Client: The target is a DUF3168 domain-containing protein: MNNLRETLQSLLKSIHPDIIVGEESISRVYFQYSSSKAIFPYIVYDLPNSFTDEEQEIFNLDMDIYDNQSDSTNLEQLTNLFWKKLHYYSYIDDNIQFTIYRENRLPPFDEDKRLKRRKLIFQLRYYDRGLNDE

The starting binder is a nanobody: ELQLVESGGGLVQAGGSLTVSCAASGRTFSDYTMGWSRQAPGKERELVAVIYYDGDTTYADTVKGRFTISRDNAKNTLYLQMNSLKPEDTAMYYCAAREFSPTGKPYWGQGTQVTVSG

Folding the sequences together gives this model.
């Protein structure tokens, strides 16, 4: 699971790159919980448990994308990018293999206040390849 | 390896316009998310604009409405059109790219200087 999370973190950051502040790269991609100082727009993702189907484990990849601008154009565009880029994405290394599929894109429901959110749900089909000792 | 070379910087009067370019070579351009950052003397480097592989764009609040990022995949060239320039826009402008991949690494150009006087 750590290998899956780390690999997924890196993939999502390749879609939504860090912001450079001084000499530091600041991530805008968070697993489960954002920082109180998160820089908009940012994403928060989770892998809630799902089913084992024969030899694969099937997760929901839950993704929330947040922005604080009244104009939602950039938020919608970033949401579209994740929705398009992750569909049929396949990855394999010595430890893990996974493929991501679209599952559900929830319609926007914003109170038009300080915080806007878009929700994407993907299916992630996962194999632990077990090439390392476990 | 991907190589990035910026050009088109120069001196411009406040309120004027300028386009900077970033030529990419060494690899096909189509899978890269690309962007512009800038660093003014004595200041921190600031992300200015991002363009994704499929053409979607984002902008820093400080440049929104004045700057336009675009790219020409056939020419492997990234552009930043800067309008209504202010002295605060004076900076070295850097091109950056990163692949859509868990193993992708960032690439940076050497920068091109933009100076806004007046």

Which part of the target are we looking at?

Consultant: A largely helical surface, including target residues L11, S14, I15, Q77, L81, K84 and K85, with Y89 and Y91 contributed by a strand. It mixes hydrophobic side chains with polar and positively charged ones. Every structure here is a computed model, and every binding effect is predicted from such models rather than measured. Numbering is sequential along each chain, without an antibody scheme. Each round is compared with the template, meaning the best design so far.

Client: Suppose the first round introduces F100T in the binder's CDR3. What happens to binding?

Consultant: Predicted binding decreases. A large aromatic ring gives way to a small, polar, branched side chain, so lost hydrophobic surface is a possible cause. However, neither the starting binder nor this variant can be placed reliably on the target, so no particular contact can be blamed. The template keeps F100.

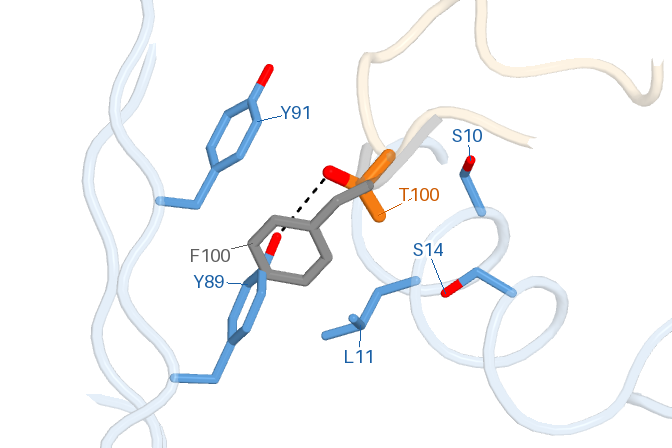
F100T, with the old binder laid onto the new pose, showing the old side chain in gray, the new one in orange, and target S10, L11, S14, Y89 and Y91 in blue. The close-ups each come from a single predicted structure, whose polar contacts are dashed; only those that persist from model to model count as bonds in the text.

Client: Is the binder improved by R98Y, also in CDR3?

Consultant: It appears not; modelled binding worsens. The edit trades a flexible, positively charged hydrogen-bond donor for a stiffer, neutral aromatic. The pose is uncertain before and after, which leaves open which property matters. R98 stays.

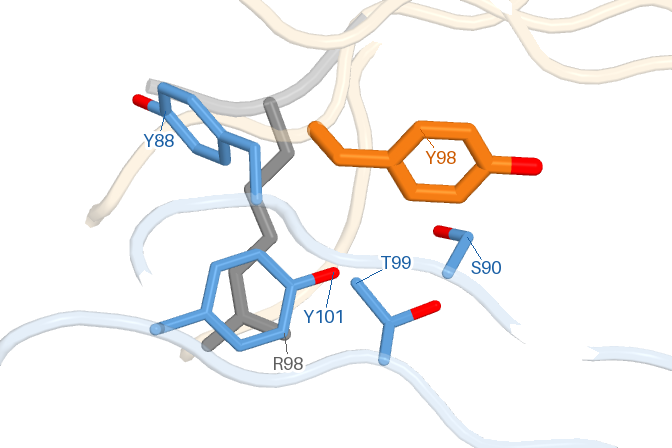
R98Y near target Y88, S90, T99 and Y101, with the old binder laid onto the new pose.

Client: Give me a call on F100E with P102M: keep, cut, or indifferent?

Consultant: Cut; binding is predicted to worsen. CDR3 gains a negative charge in place of a hydrophobic ring and loses the proline that restricts its backbone. Either could be costly, but the edits come together and there are no dependable contacts to tell them apart.

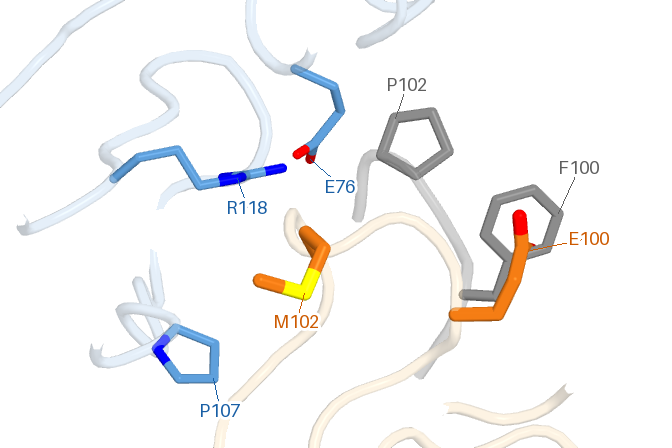
F100E and P102M with target E76, P107 and R118, the old binder overlaid on the new pose.

Client: Might the Y52E variant be expected to bind the target more poorly?

Consultant: Yes, poorer binding is expected. This CDR2 position exchanges a broad ring, able both to pack and to hydrogen-bond, for a smaller acidic side chain. Neither version settles into a trustworthy pose, so the structural cause is unknown.

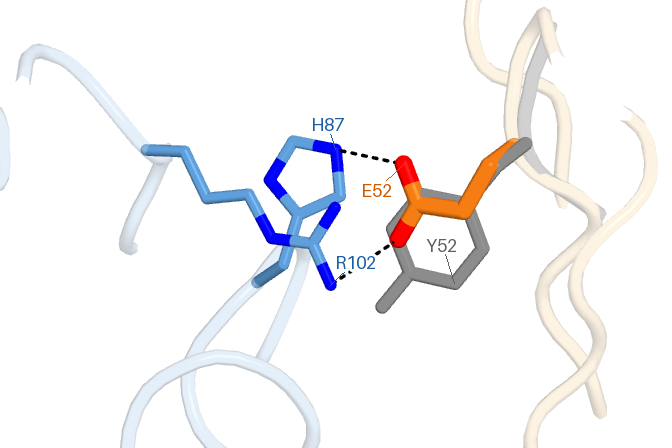
Y52E with target H87 and R102, the old binder overlaid on the new pose.

Client: Would you expect Y52M plus P102A to help the binder engage the target?

Consultant: No, the pair is predicted to hinder engagement. Methionine keeps hydrophobic character in CDR2 but lacks the ring and hydroxyl, while alanine may loosen CDR3. With the placement unresolved, I can't assign the loss to either edit.

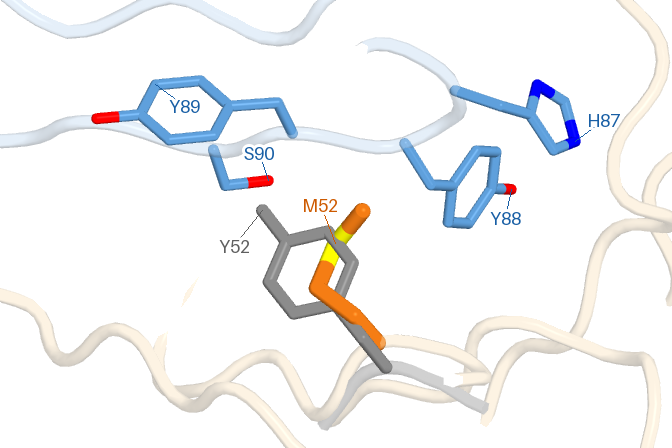
Y52M near target H87, Y88, Y89 and S90, with the old binder laid onto the new pose.

Client: Does P102M alone outperform the template at binding?

Consultant: No, it underperforms in the prediction. So this edit is unfavorable even without F100E beside it. Proline may hold CDR3 in a useful shape, which would fit the P102A pair too, though no reliable contacts support that inference.

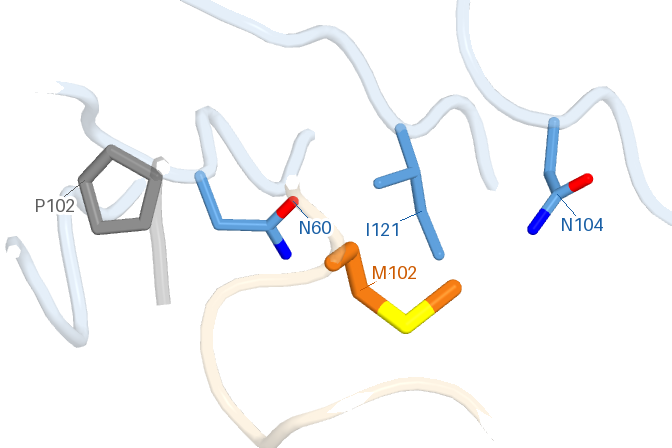
P102M with target N60, N104 and I121, the old binder superposed on the new pose.

Client: What happens to binding if R98N and S101G go in together?

Consultant: Computed binding decreases. CDR3 loses a long, positive side chain at 98 and a small hydroxyl-bearing one at 101. There is no clear pose to interpret, and the verdict applies only to the pair. Neither edit is carried forward from this round.

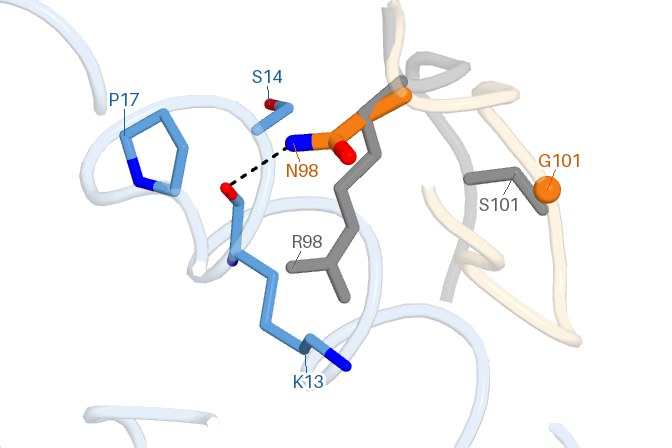
R98N and S101G with target K13, S14 and P17, the old binder superposed on the new pose.

Client: Does Y53R improve the binder?

Consultant: Apparently not; predicted binding worsens. An aromatic residue in CDR2 becomes a flexible, positively charged one. The models don't establish what either side chain touches, so they offer no explanation.

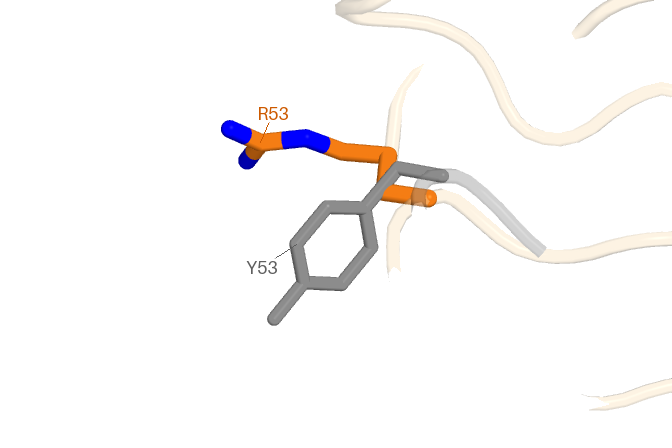
Y53R, with the old binder laid onto the new pose and no target residue close enough to draw.

Client: Keep, cut, or indifferent on T58N with F100Y?

Consultant: Cut; modelled binding worsens. Both edits look mild: one polar residue replaces another in CDR2, and the CDR3 ring gains a hydroxyl. Burying a hydroxyl without a partner can be costly, but with the pose undetermined, either edit could be responsible.

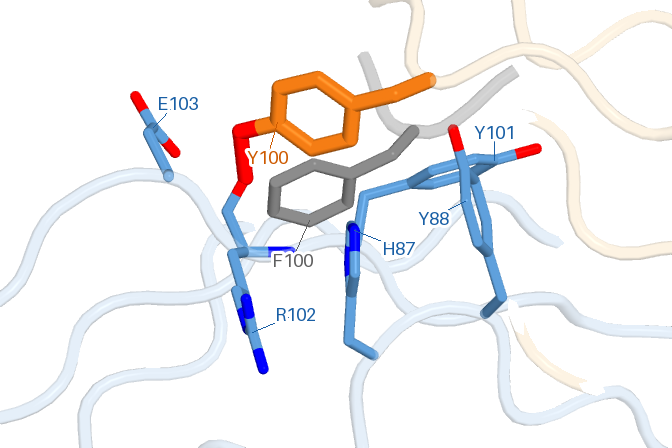
F100Y near target H87, Y88, Y101, R102 and E103, with the old binder laid onto the new pose.

Client: Might F100L be expected to bind more poorly?

Consultant: Yes, weaker binding is expected. Leucine is still hydrophobic, but it is smaller and has no flat aromatic face. Together with F100T, this suggests that size or shape matters at binder position 100, though there is no firm interface to check that against.

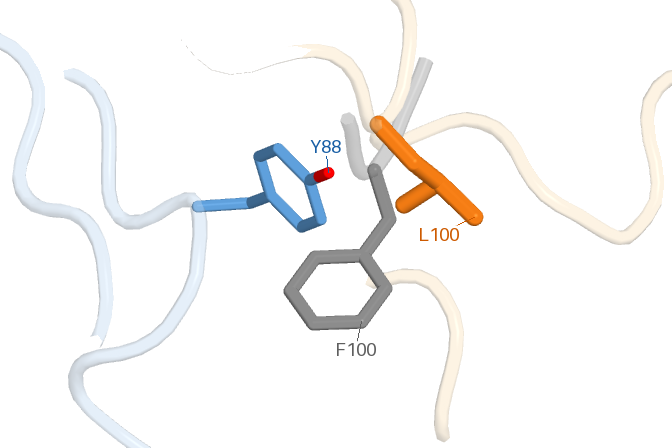
F100L beside target Y88, the old binder overlaid on the new pose.

Client: Would Y52K help the binder engage the target?

Consultant: No, it is expected to hinder engagement. Both a negative and a positive replacement are now unfavorable at binder position 52, which points to losing tyrosine as the problem more than to the sign of the charge. The contacts remain unresolved, and the template is still the starting design.

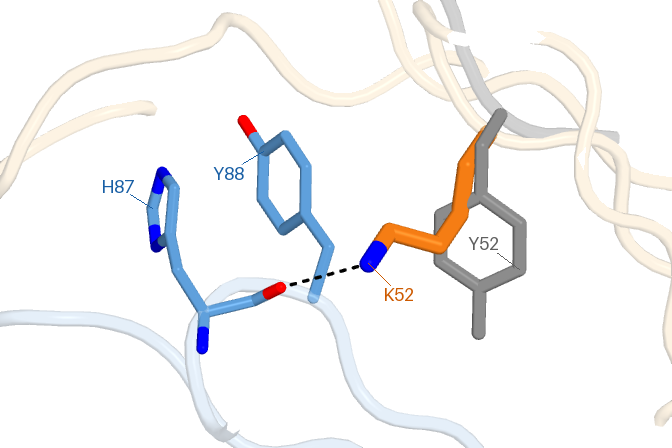
Y52K with target H87 and Y88, the old binder overlaid on the new pose.

Client: Does the E99R variant outperform the template?

Consultant: Yes, it is predicted to bind better. The edit reverses a charge in CDR3, and the binder now takes up a credible pose. R99 itself only grazes target S14, so its direct contact explains little. Perhaps removing an acid or adding a base changes how the loop is presented. E99R joins the template.

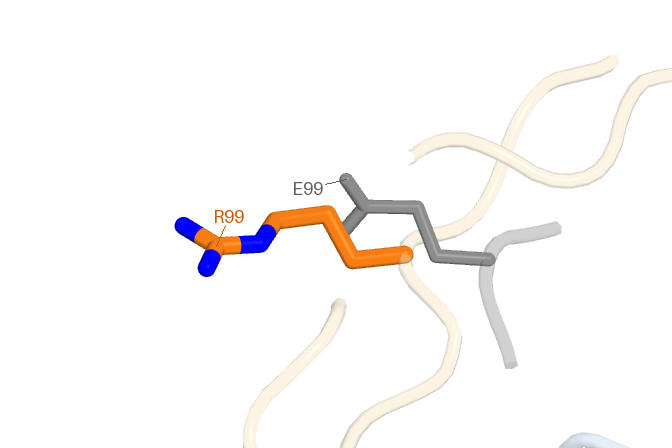
E99R in close-up, with no target residue near enough to draw.

Client: Suppose F100L goes into this new template. What happens to binding?

Consultant: Predicted binding decreases sharply. In the template, binder F100 nestles against target L11, I15, K85 and Y89. Two aliphatic side chains, a lysine with its long hydrocarbon stem and an aromatic ring make good surroundings for phenylalanine. With L100, the binder no longer has a well-defined pose. Leucine probably cannot fill that space as the ring does, so F100 stays.

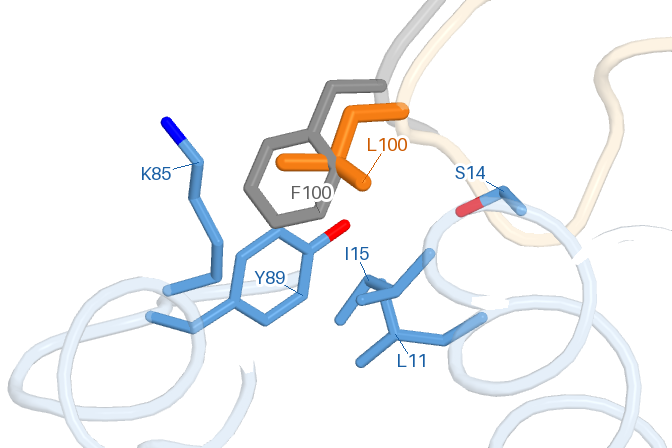
F100L among target L11, S14, I15, K85 and Y89.

Client: Is the binder improved by T28G together with T57Y?

Consultant: It appears so; computed binding improves. Binder position 28, in CDR1, has no lasting target contact as threonine or glycine. In CDR2, T57 only brushes target Q77, whereas Y57 hydrogen-bonds to it through the binder's backbone. Elsewhere, binder D56 now rests against target L81, and binder R98 gains a hydrogen bond to the backbone of target S10.

None of these new contacts uses the tyrosine ring, so the benefit may come from the loops seating differently. Neither edit is isolated, and both enter the template.

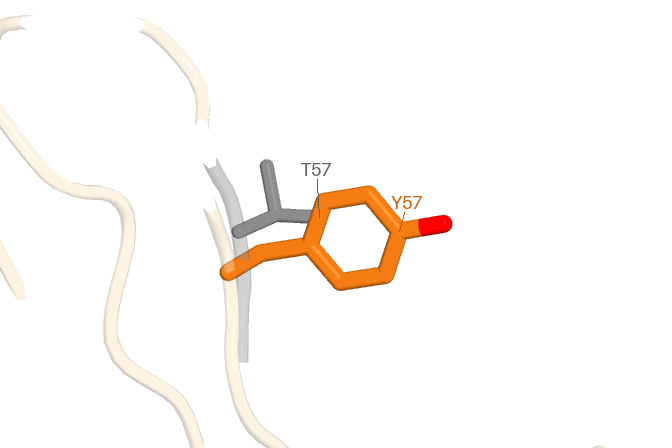
T57Y in close-up, with no target residue near enough to draw.

Client: Give me a call on S101G by itself: keep, cut, or indifferent?

Consultant: Keep; binding is predicted to improve. Binder S101 makes only glancing contact with target S10, S14 and Y89. G101 uses its backbone to hydrogen-bond to target S14, and the neighboring binder P102 gains packing against target S10. Having no side chain, glycine may let CDR3 lie closer to the helix.

The earlier pair containing this edit also removed R98 and used a different template, and either difference could account for its poorer result. S101G is carried forward.

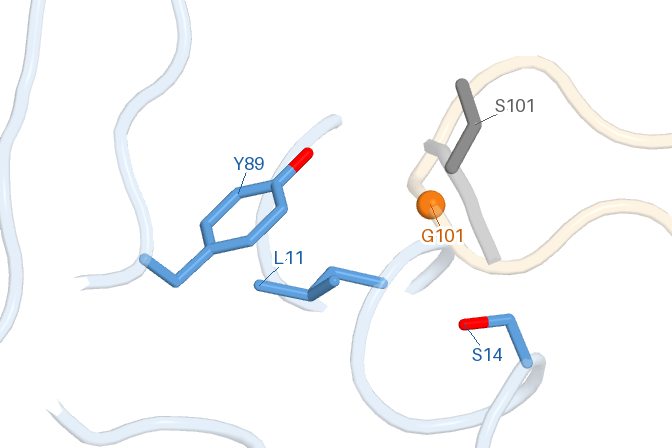
S101G beside target L11, S14 and Y89.

Client: Might the D31E variant be expected to bind more poorly?

Consultant: No; predicted binding is similar. The edit lengthens an acidic CDR1 side chain by one carbon, and neither version stays in contact with the target. Little effect is reasonable for a conservative edit outside the interface. The template keeps D31.

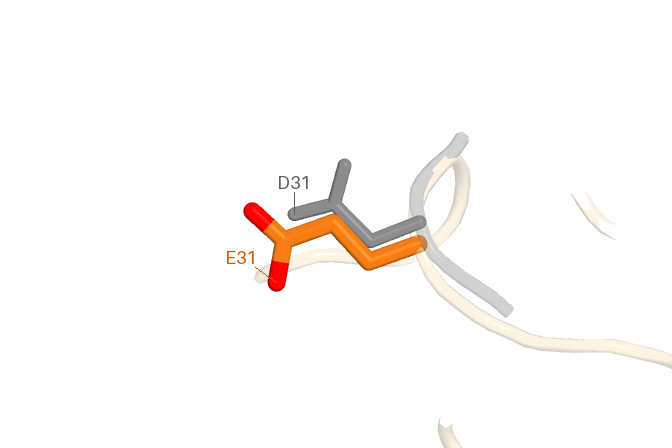
D31E in close-up, with no target residue near enough to draw.

Client: Would you expect Y52N with G101R to help engagement?

Consultant: No, the pair is predicted to hinder it severely. Binder Y52 lies against target I15, L81 and K85 and hydrogen-bonds to the backbone of I15, while binder G101 makes its backbone bond to target S14. The variant has no convincing pose at all. Asparagine is probably too small to reproduce the tyrosine's packing and reach, and arginine may crowd a spot where the loop runs close to the target. Their shares of the loss can't be separated, and both are dropped.

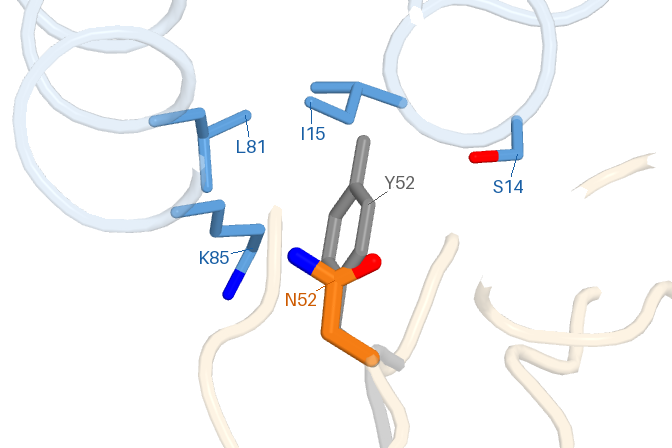
Y52N with target S14, I15, L81 and K85, the variant laid onto the template's pose.

Client: Which design comes out best overall?

Consultant: The one carrying T28G, T57Y, E99R and S101G. It is predicted to bind far better than the start, with moderate confidence in the modelled interface. Its sequence is: ELQLVESGGGLVQAGGSLTVSCAASGRGFSDYTMGWSRQAPGKERELVAVIYYDGDYTYADTVKGRFTISRDNAKNTLYLQMNSLKPEDTAMYYCAARRFGPTGKPYWGQGTQVTVSG

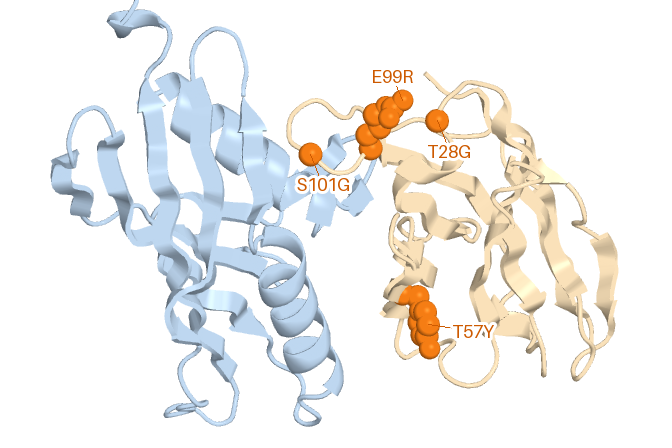
The whole final complex, with the target in pale blue, the binder in pale orange and the side chains that differ from the start as orange spheres.

Client: So what does this target want from a binder?

Consultant: The predictions favor two aromatic anchors: binder F100 against target L11, I15, K85 and Y89, and binder Y52 against target I15, L81 and K85, where it also supplies a hydrogen bond. Around F100, they favor glycine at 101 for a backbone bond to target S14, and proline at 102 against target T7, S10, L11 and Y91. Binder R98 bonds to the backbone of target S10 and lies along target K13 and S14. Arginine is also preferred to glutamate at binder position 99, despite little direct contact.

In CDR2, the acidic D54 and D56 form modelled salt bridges with target K84 and K85, while Y57 and T58 meet target Q77. The binder's framework extends the interface, with E44 at target V21 and G22, R45 against target I20, and D61 and K64 hydrogen-bonding to target N74. The salt bridges and framework contacts rest on the model alone, since no round edits those binder residues, and Y57 is supported only together with G28.

The predictions argue against shrinking or charging either aromatic anchor, and against replacing R98 or P102. They also disfavor arginine at binder position 53 and, less certainly, bulk at 101. What they favor is aromatic packing on the target's hydrophobic patch, with a compact glycine-proline segment beside it.